Biochemist: The target is a DUF4476 domain-containing protein from Mucilaginibacter: MKKVLYTALLLALSFGAKLSAEQVRHRFEVPVHQKIQHPKQAMPDEQAHAILAAMQQKGSDGDKVLVLTAGVKDKGITTKQLTPLLKQFAADPGKLVSAKFAYPYTVDYKQYDKLKDLFADEDSKRELESYVSKHDR

The starting nanobody, numbered sequentially along its chain, is: QLQLVETGGGLVKPGGSLRLSCVVSGFSVFFAGMAWVRQAPGKELEWVSSILSIFGLIYYEDSVKGRFTISTDNAKNTLYLQMSSLKPEDTAVYYCARLFLFDPEILYWGQGTQVTVSS

Co-folded model of the target and the binder:
Amino acid sequence: MKKVLYTALLLALSFGAKLSAEQVRHRFEVPVHQKIQHPKQAMPDEQAHAILAAMQQKGSDGDKVLVLTAGVKDKGITTKQLTPLLKQFAADPGKLVSAKFAYPYTVDYKQYDKLKDLFADEDSKRELESYVSKHDR
Amino acid sequence: QLQLVETGGGLVKPGGSLRLSCVVSGFSVFFAGMAWVRQAPGKELEWVSSILSIFGLIYYEDSVKGRFTISTDNAKNTLYLQMSSLKPEDTAVYYCARLFLFDPEILYWGQGTQVTVSS
């Protein structure tokens, strides 16, 4: 089962008696396990440097997400190439979106857990770990 | 810390309109997967709509397509559901929810707001 999370139940003060864990447990149950075919070849370092330079021209984490994801989509990338890109974010929300997006395009995806050290918040680290665990093979 | 507060519910006649609001604190609606879910009396929880604002991704359950519009106001960190052409079967408690990105799992949700559609 996995992870149809009934975490809203744990906010009992907010919910009172409106919902039970049983009423929530399978309503959002969608098969989350899809086999990801990670690329075998990373982009040239010059291409990763070009993405970095483009991100540095953007003033917001939102615009940096758009640059990073456009550059990484349908390309291969290593965690070494990705690390400088993720370091461009001022805060964890944009960094986390980008890390989740990049995971299926990452050649050395088994090293992905090390990227959690780039995050400031424990909640962000746990969310990344959970995402990778669901899609790790 | 994390709060999702739904407002805007009420009693409306069939064919009427309502706009639900969800004010969020503790995380960004712009970077998060957000959803509206609902539960009618005696029924199971039903997904209504989802949005991931940063990528412009919007999804609707088939029975609400063309009648409901999900949106965000990122400056106010607020999620909306504009409901029109309301039907008695839309009667439910509506919840604002944060989802895991790219996976339809509920992470956090609010107290809910009651919508009642009756003549």

Structural biologist: All structures and binding effects here are computed estimates that only experiments could confirm.

Biochemist: Do F31L and I54L together make a better or a worse binder?

Structural biologist: A far worse one, by prediction. In the starting binder, Phe31 in CDR1 lies against target Asp61, Gly62, Val65, Pro93, Gly94 and Val97, while Ile54 in CDR2 meets target Gly62, Val65 and Leu66. The variant has no reliable pose. Leucine may be a poor substitute for the broad aromatic ring, but either edit could be responsible. The start remains the baseline.

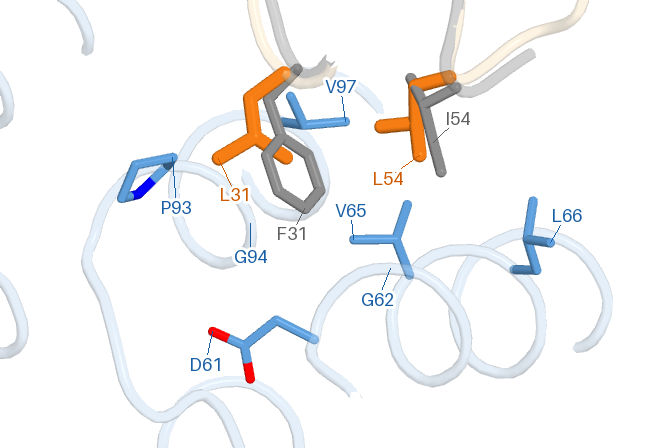
F31L and I54L laid onto the earlier pose near target Gly62, Val65 and Pro93, with old side chains gray, new ones orange and target residues blue. Dashes in these pictures mark polar contacts in a single prediction; a bond that most other predictions lack is treated as absent in the text.

Biochemist: Does F55L hold the target more firmly than the baseline does?

Structural biologist: No, about as firmly in the model. Binder Phe55 in CDR2 touches target Val65, Thr69 and Val97, whereas leucine touches Thr69 and Phe101. The pose shifts, and binder Phe31 loses target Val65 and Val97. The packing seems rearranged for no net gain, so the edit is left out.

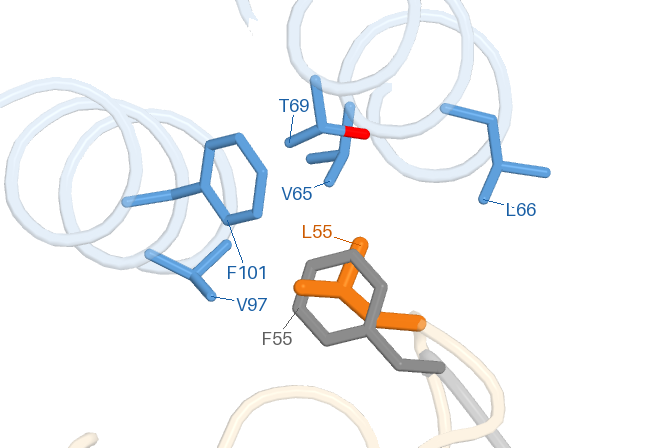
F55L beside target Val65, Thr69, Val97 and Phe101.

Biochemist: Briefly, what do L101Y and D103E do to binding?

Structural biologist: They are predicted to improve it, and both enter the baseline. In CDR3, Tyr101 keeps leucine's contact with target Lys100 and trades Val97 for Tyr131. Binder Asp103 only grazes the target, while the longer glutamate hydrogen-bonds to target His135. Binder Phe55 and Phe100 also gain packing, although Phe31 loses target Val97. Neither edit can take the credit alone.

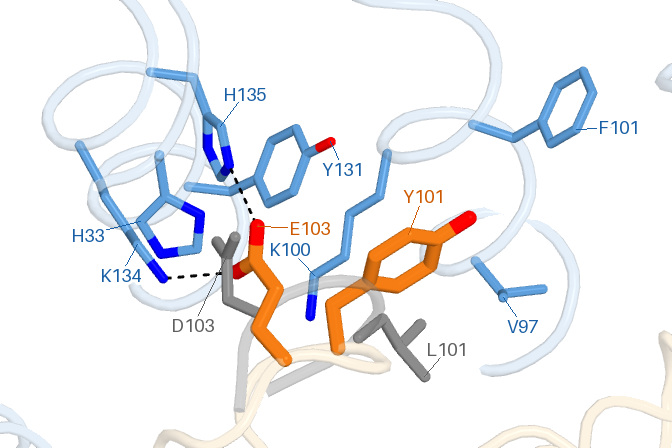
L101Y and D103E with target Val97, Lys100, Tyr131 and His135.

Biochemist: Is the binder better or worse with I54V and Y101L?

Structural biologist: Better, according to the prediction, so both are kept. The smaller Val54 retains target Gly62 and Val65 but gives up Leu66. The restored Leu101 meets target Val97 in place of Lys100 and Tyr131, and binder Phe102 settles against target Lys100 and Phe101. Tyrosine is thus dispensable at 101, and an aliphatic side chain may seat the loop better.

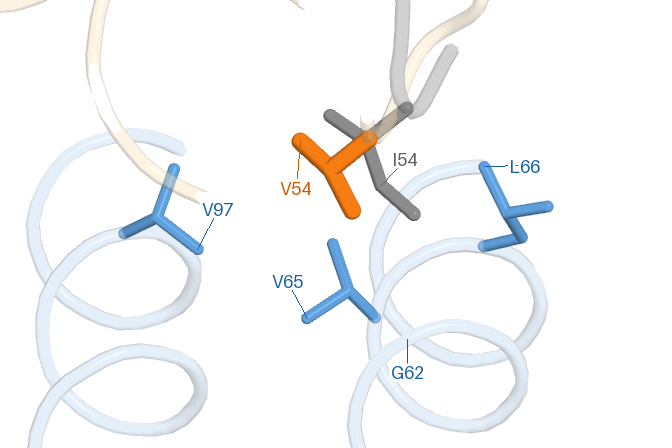
I54V near target Gly62, Val65, Leu66 and Val97.

Biochemist: Does G33S leave the target more firmly bound?

Structural biologist: Yes, more firmly as modelled, and it joins the baseline. Neither glycine nor serine at this CDR1 position makes a steady target contact, so the contacts don't explain the gain. The pose shifts, perhaps because serine restricts the loop's backbone.

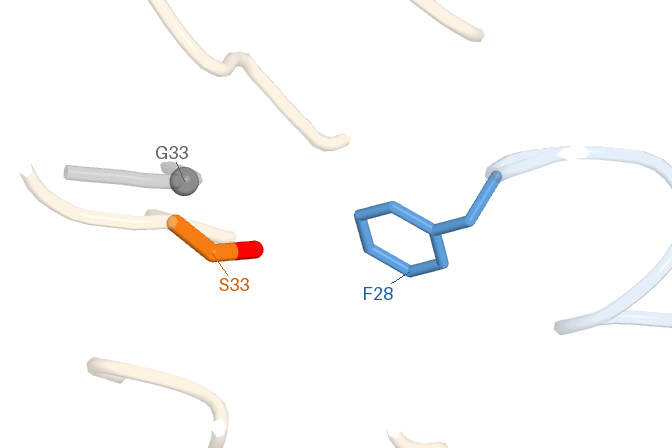
G33S with target Phe28.

Biochemist: What about L101V with I106T?

Structural biologist: They severely impair predicted binding and are dropped. Binder Leu101 rests on target Val97 and Lys100, but valine makes no lasting contact, possibly because it is too short. Binder Ile106 only brushes target Leu13, and threonine has no steady partner. Elsewhere, binder Phe102 loses target Phe101, and binder Glu103 loses its hydrogen bond. I suspect position 101, though the pair doesn't isolate it.

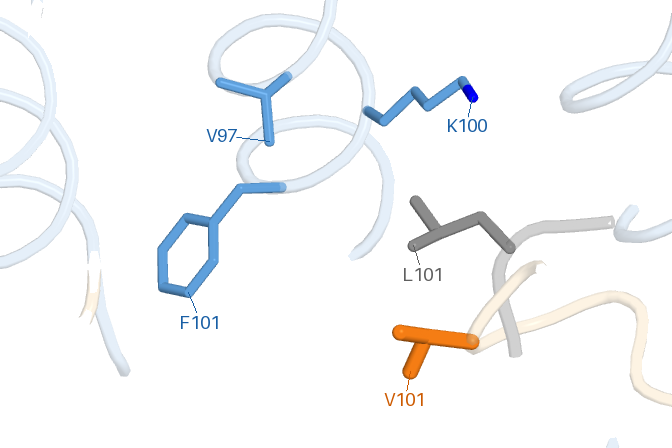
L101V beside target Val97, Lys100 and Phe101.

Biochemist: Do E103D and P104L give a better or a worse binder?

Structural biologist: Neither; it is predicted to stay comparable, and the baseline stands. Binder Glu103 lies against target Lys134 and hydrogen-bonds to His135, whereas aspartate forms a salt bridge with Lys134. Leucine at 104 turns proline's glancing contact with target Leu19 into packing. The gains and losses may cancel.

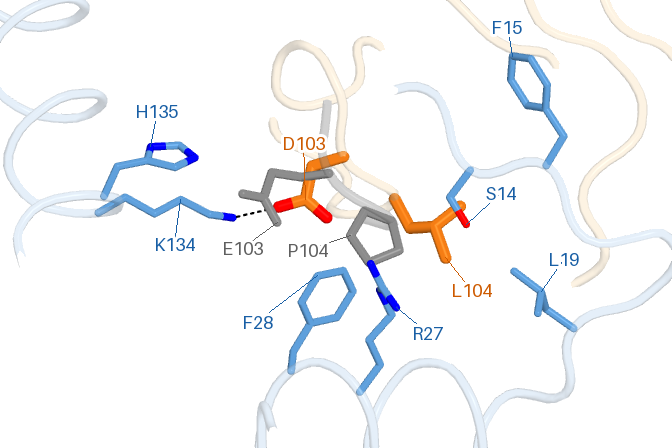
E103D and P104L with target Leu19, Lys134 and His135.

Biochemist: Is the target held more firmly with S28G and L101I?

Structural biologist: Yes, the computed hold is firmer, and both carry forward. Glycine at 28 in CDR1 gives up serine's contact with target Pro93. Binder Ile101 keeps target Val97 and Lys100, adds Leu96, and makes backbone hydrogen bonds to Lys100 and Glu127. Binder Glu103 exchanges its bond to target His135 for a salt bridge with Lys100. Isoleucine branches near the backbone as valine does but reaches farther, which may suit this site, although S28G could contribute too.

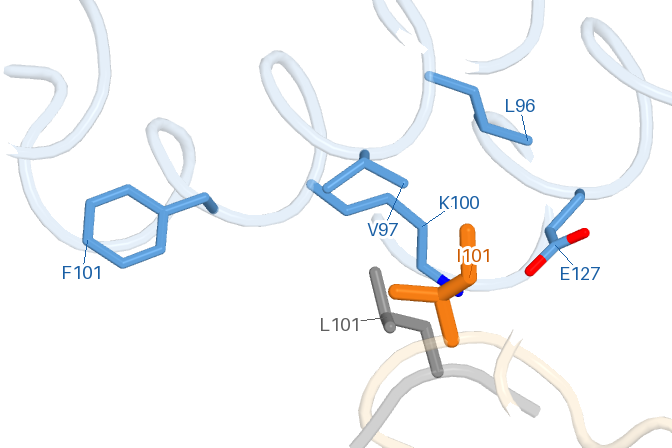
L101I among target Leu96, Val97, Lys100 and Glu127.

Biochemist: How do R98M and F100N affect binding?

Structural biologist: They greatly impair it in the prediction, so neither stays. In the baseline's CDR3, Arg98 forms a salt bridge with target Glu127, and Phe100 leans on the same residue. Methionine removes the charge, asparagine removes the ring, and the variant cannot be placed with confidence. Either loss might unsettle the loop.

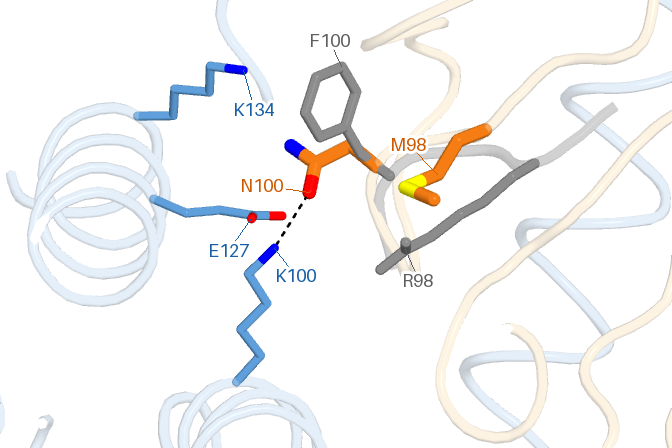
R98M and F100N with target Lys100, Glu127 and Lys134.

Biochemist: On the present baseline, does F55L make a better or a worse binder?

Structural biologist: A better one, as computed, and it is kept. Binder Phe55 touches target Val65, Leu66, Thr69 and Val97. Leucine retains only Val65 and Thr69, but neighbouring binder Val54 gains target Gly62 and Val97. The smaller side chain may let CDR2 settle against these helices. The same edit is neutral in the starting design, so its value depends on the surrounding sequence.

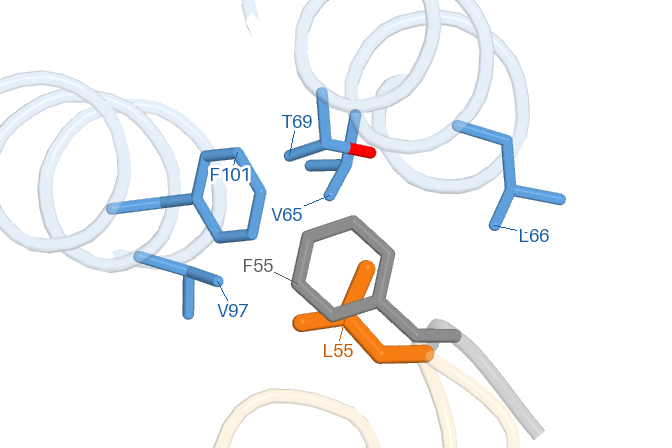
F55L near target Val65, Leu66, Thr69 and Val97.

Biochemist: Does E105W tighten the hold on the target?

Structural biologist: No, the expected hold is about the same. Binder Glu105 in CDR3 now only skims target Lys134, and tryptophan merely skims Phe28 and Lys134. A large ring presumably adds little without a surface to bury it against. Glutamate stays.

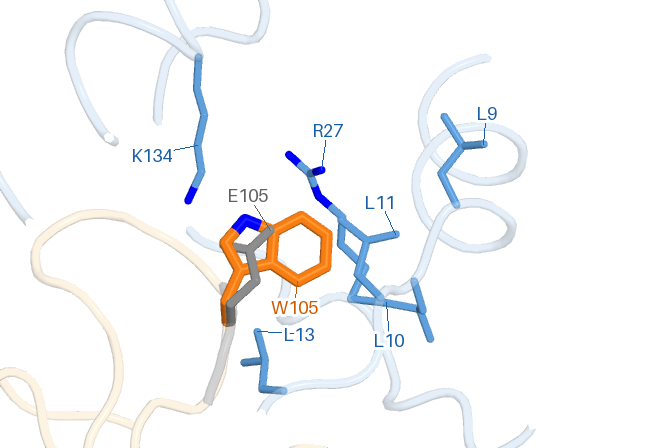
E105W, with the old binder laid onto the new pose, showing target Leu10, Leu13, Arg27 and Lys134.

Biochemist: Briefly, F100G with E103L?

Structural biologist: The pair impairs modelled binding and is set aside. Glycine loses the contact that binder Phe100 makes with target Glu127. Binder Glu103 forms salt bridges with target Lys100 and Lys134, whereas leucine just rests on Tyr131 and His135. Binder Ile101 also loses its backbone hydrogen bonds and target Leu96. These losses seem to outweigh any relief from removing a negative charge near target Glu127.

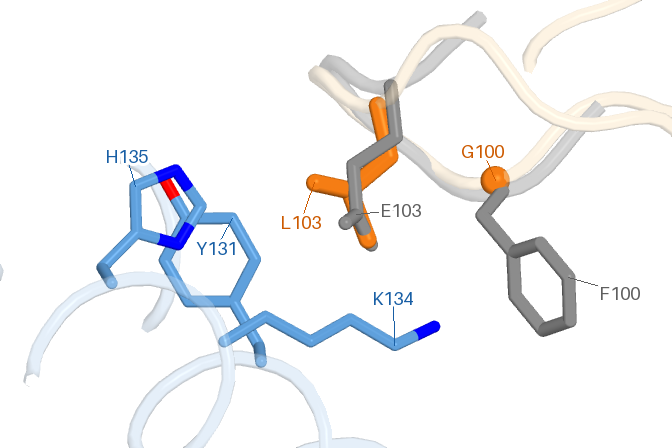
F100G and E103L, with the old binder laid onto the new pose, near target Tyr131, Lys134 and His135.

Biochemist: Would F31V and Y59L make the binder better or worse?

Structural biologist: Far worse, by prediction, and both are rejected. Of the target patch under binder Phe31, valine keeps only Pro93. In CDR2, Tyr59 lies against target Arg27, while leucine meets Val24, and the binder adopts a different pose. Target Gly62 and Gly94 probably leave room for a broad ring, which fits the F31L variant too, but neither variant changes position 31 alone.

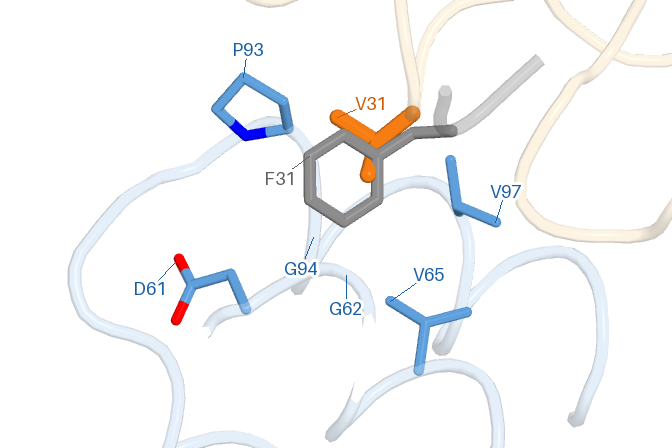
F31V with target Asp61, Gly62, Val65, Pro93 and Gly94.

Biochemist: Does P104I leave the target bound more firmly?

Structural biologist: No, about as firmly in the model, so proline remains. Binder Pro104 now sits against target Val24 and His33, while isoleucine finds no stable contact. In the shifted pose, binder Asp62 gains a salt bridge with target Arg27, which may compensate.

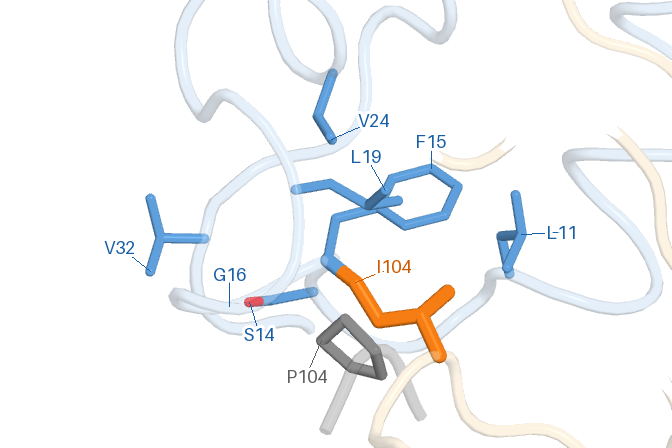
P104I with target Leu19, Val24 and Val32.

Biochemist: What does S33I do to binding?

Structural biologist: It is predicted to impair it badly, so serine stays. Binder Ser33 only grazes target Phe28, yet isoleucine leaves no dependable pose. Since glycine and serine are both accommodated, a bulky branched side chain may crowd this spot or distort the loop.

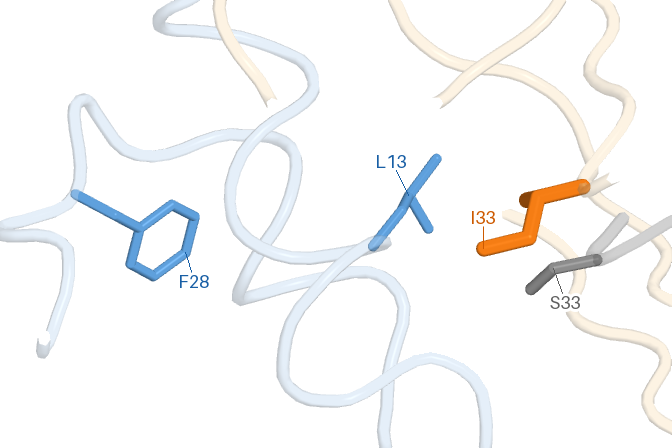
S33I with target Leu13 and Phe28.

Biochemist: Is the binder better or worse with S50A?

Structural biologist: Neither; the prediction is comparable, and the baseline is unchanged. Binder Ser50 in CDR2 scarcely reaches target Phe28, and alanine has no steady contact, so the hydroxyl appears to matter little.

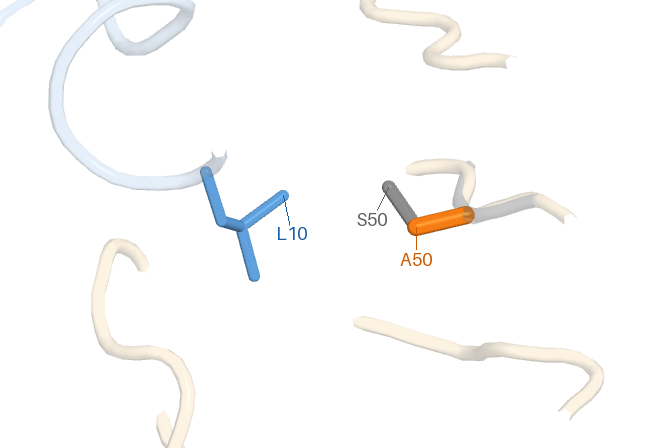
S50A, with the old binder laid onto the new pose, showing target Leu10.

Biochemist: Do F30Y and E103M give a firmer hold?

Structural biologist: No, a far weaker one as computed, and neither is kept. Either ring at position 30 in CDR1 just brushes target Gly62. Methionine at 103 lies against target Tyr131 and Lys134 but cannot replace glutamate's salt bridges to Lys100 and Lys134. Lost charge is the likelier cause, consistent with the E103L variant, though each includes another edit.

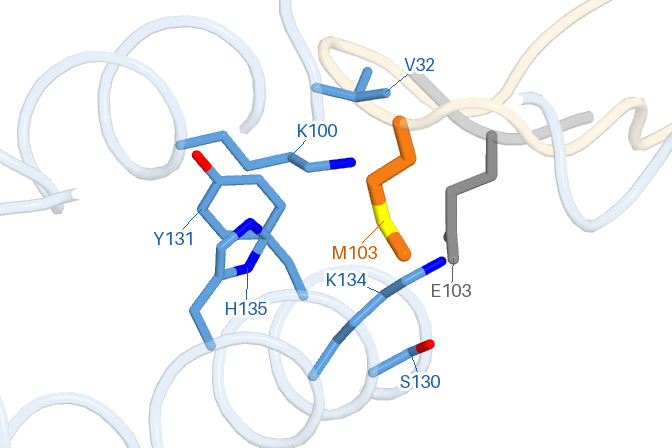
E103M near target Lys100, Tyr131 and Lys134.

Biochemist: How does I106L affect binding?

Structural biologist: It has no appreciable predicted effect, so isoleucine stays. Binder Ile106 in CDR3 has no consistent target contact, and leucine only glances off target Leu19. This position seems peripheral.

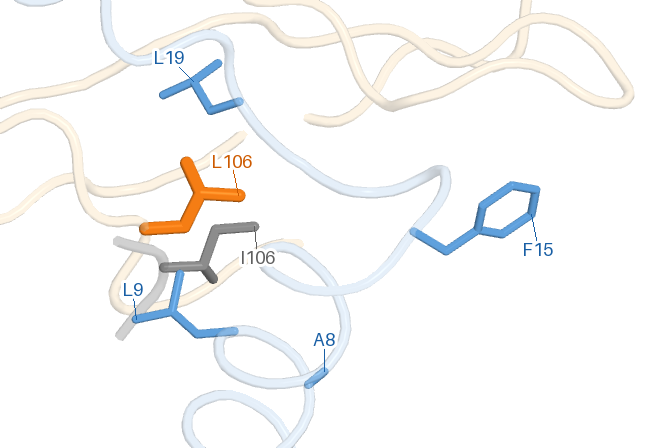
I106L with target Phe15 and Leu19.

Biochemist: Which design is best overall?

Structural biologist: The one carrying S28G, G33S, I54V, F55L, L101I and D103E. It is predicted to bind far better than the start, with a confidently modelled interface. Its sequence is: QLQLVETGGGLVKPGGSLRLSCVVSGFGVFFASMAWVRQAPGKELEWVSSILSVLGLIYYEDSVKGRFTISTDNAKNTLYLQMSSLKPEDTAVYYCARLFIFEPEILYWGQGTQVTVSS

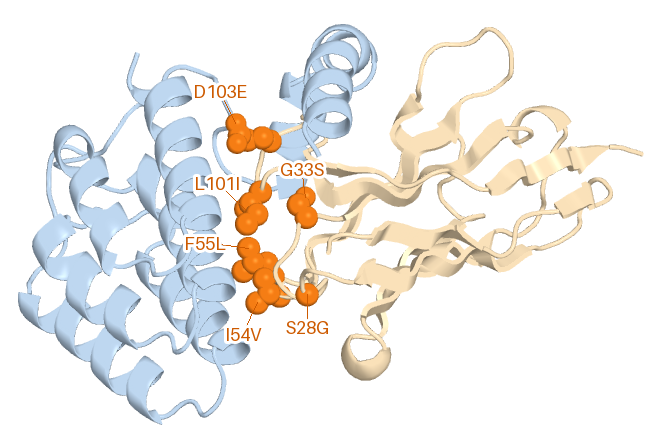
The final complex, with the target pale blue, the binder pale orange and side chains that differ from the start as orange spheres.

Biochemist: What does this target want from a binder?

Structural biologist: The predictions favor nonpolar packing against its helices, with a negative charge beside its lysines. That means binder Phe31 over the target's Gly62, Val65, Pro93 and Gly94, and the modest aliphatic Val54 and Leu55 of CDR2 around target Val65. In CDR3, they favor Ile101 against target Leu96, Val97 and Lys100, flanked by the binder's aromatic Phe100 and Phe102, and an acidic residue at 103 for target Lys100 and Lys134. Binder position 33 does best small, with serine preferred.

They disfavor bulk at 33 and, on the evidence of paired edits, shrinking 31 or 101, neutralizing 103, or replacing binder Arg98 and Phe100 together. The single edits at binder positions 50, 104, 105 and 106 make little predicted difference.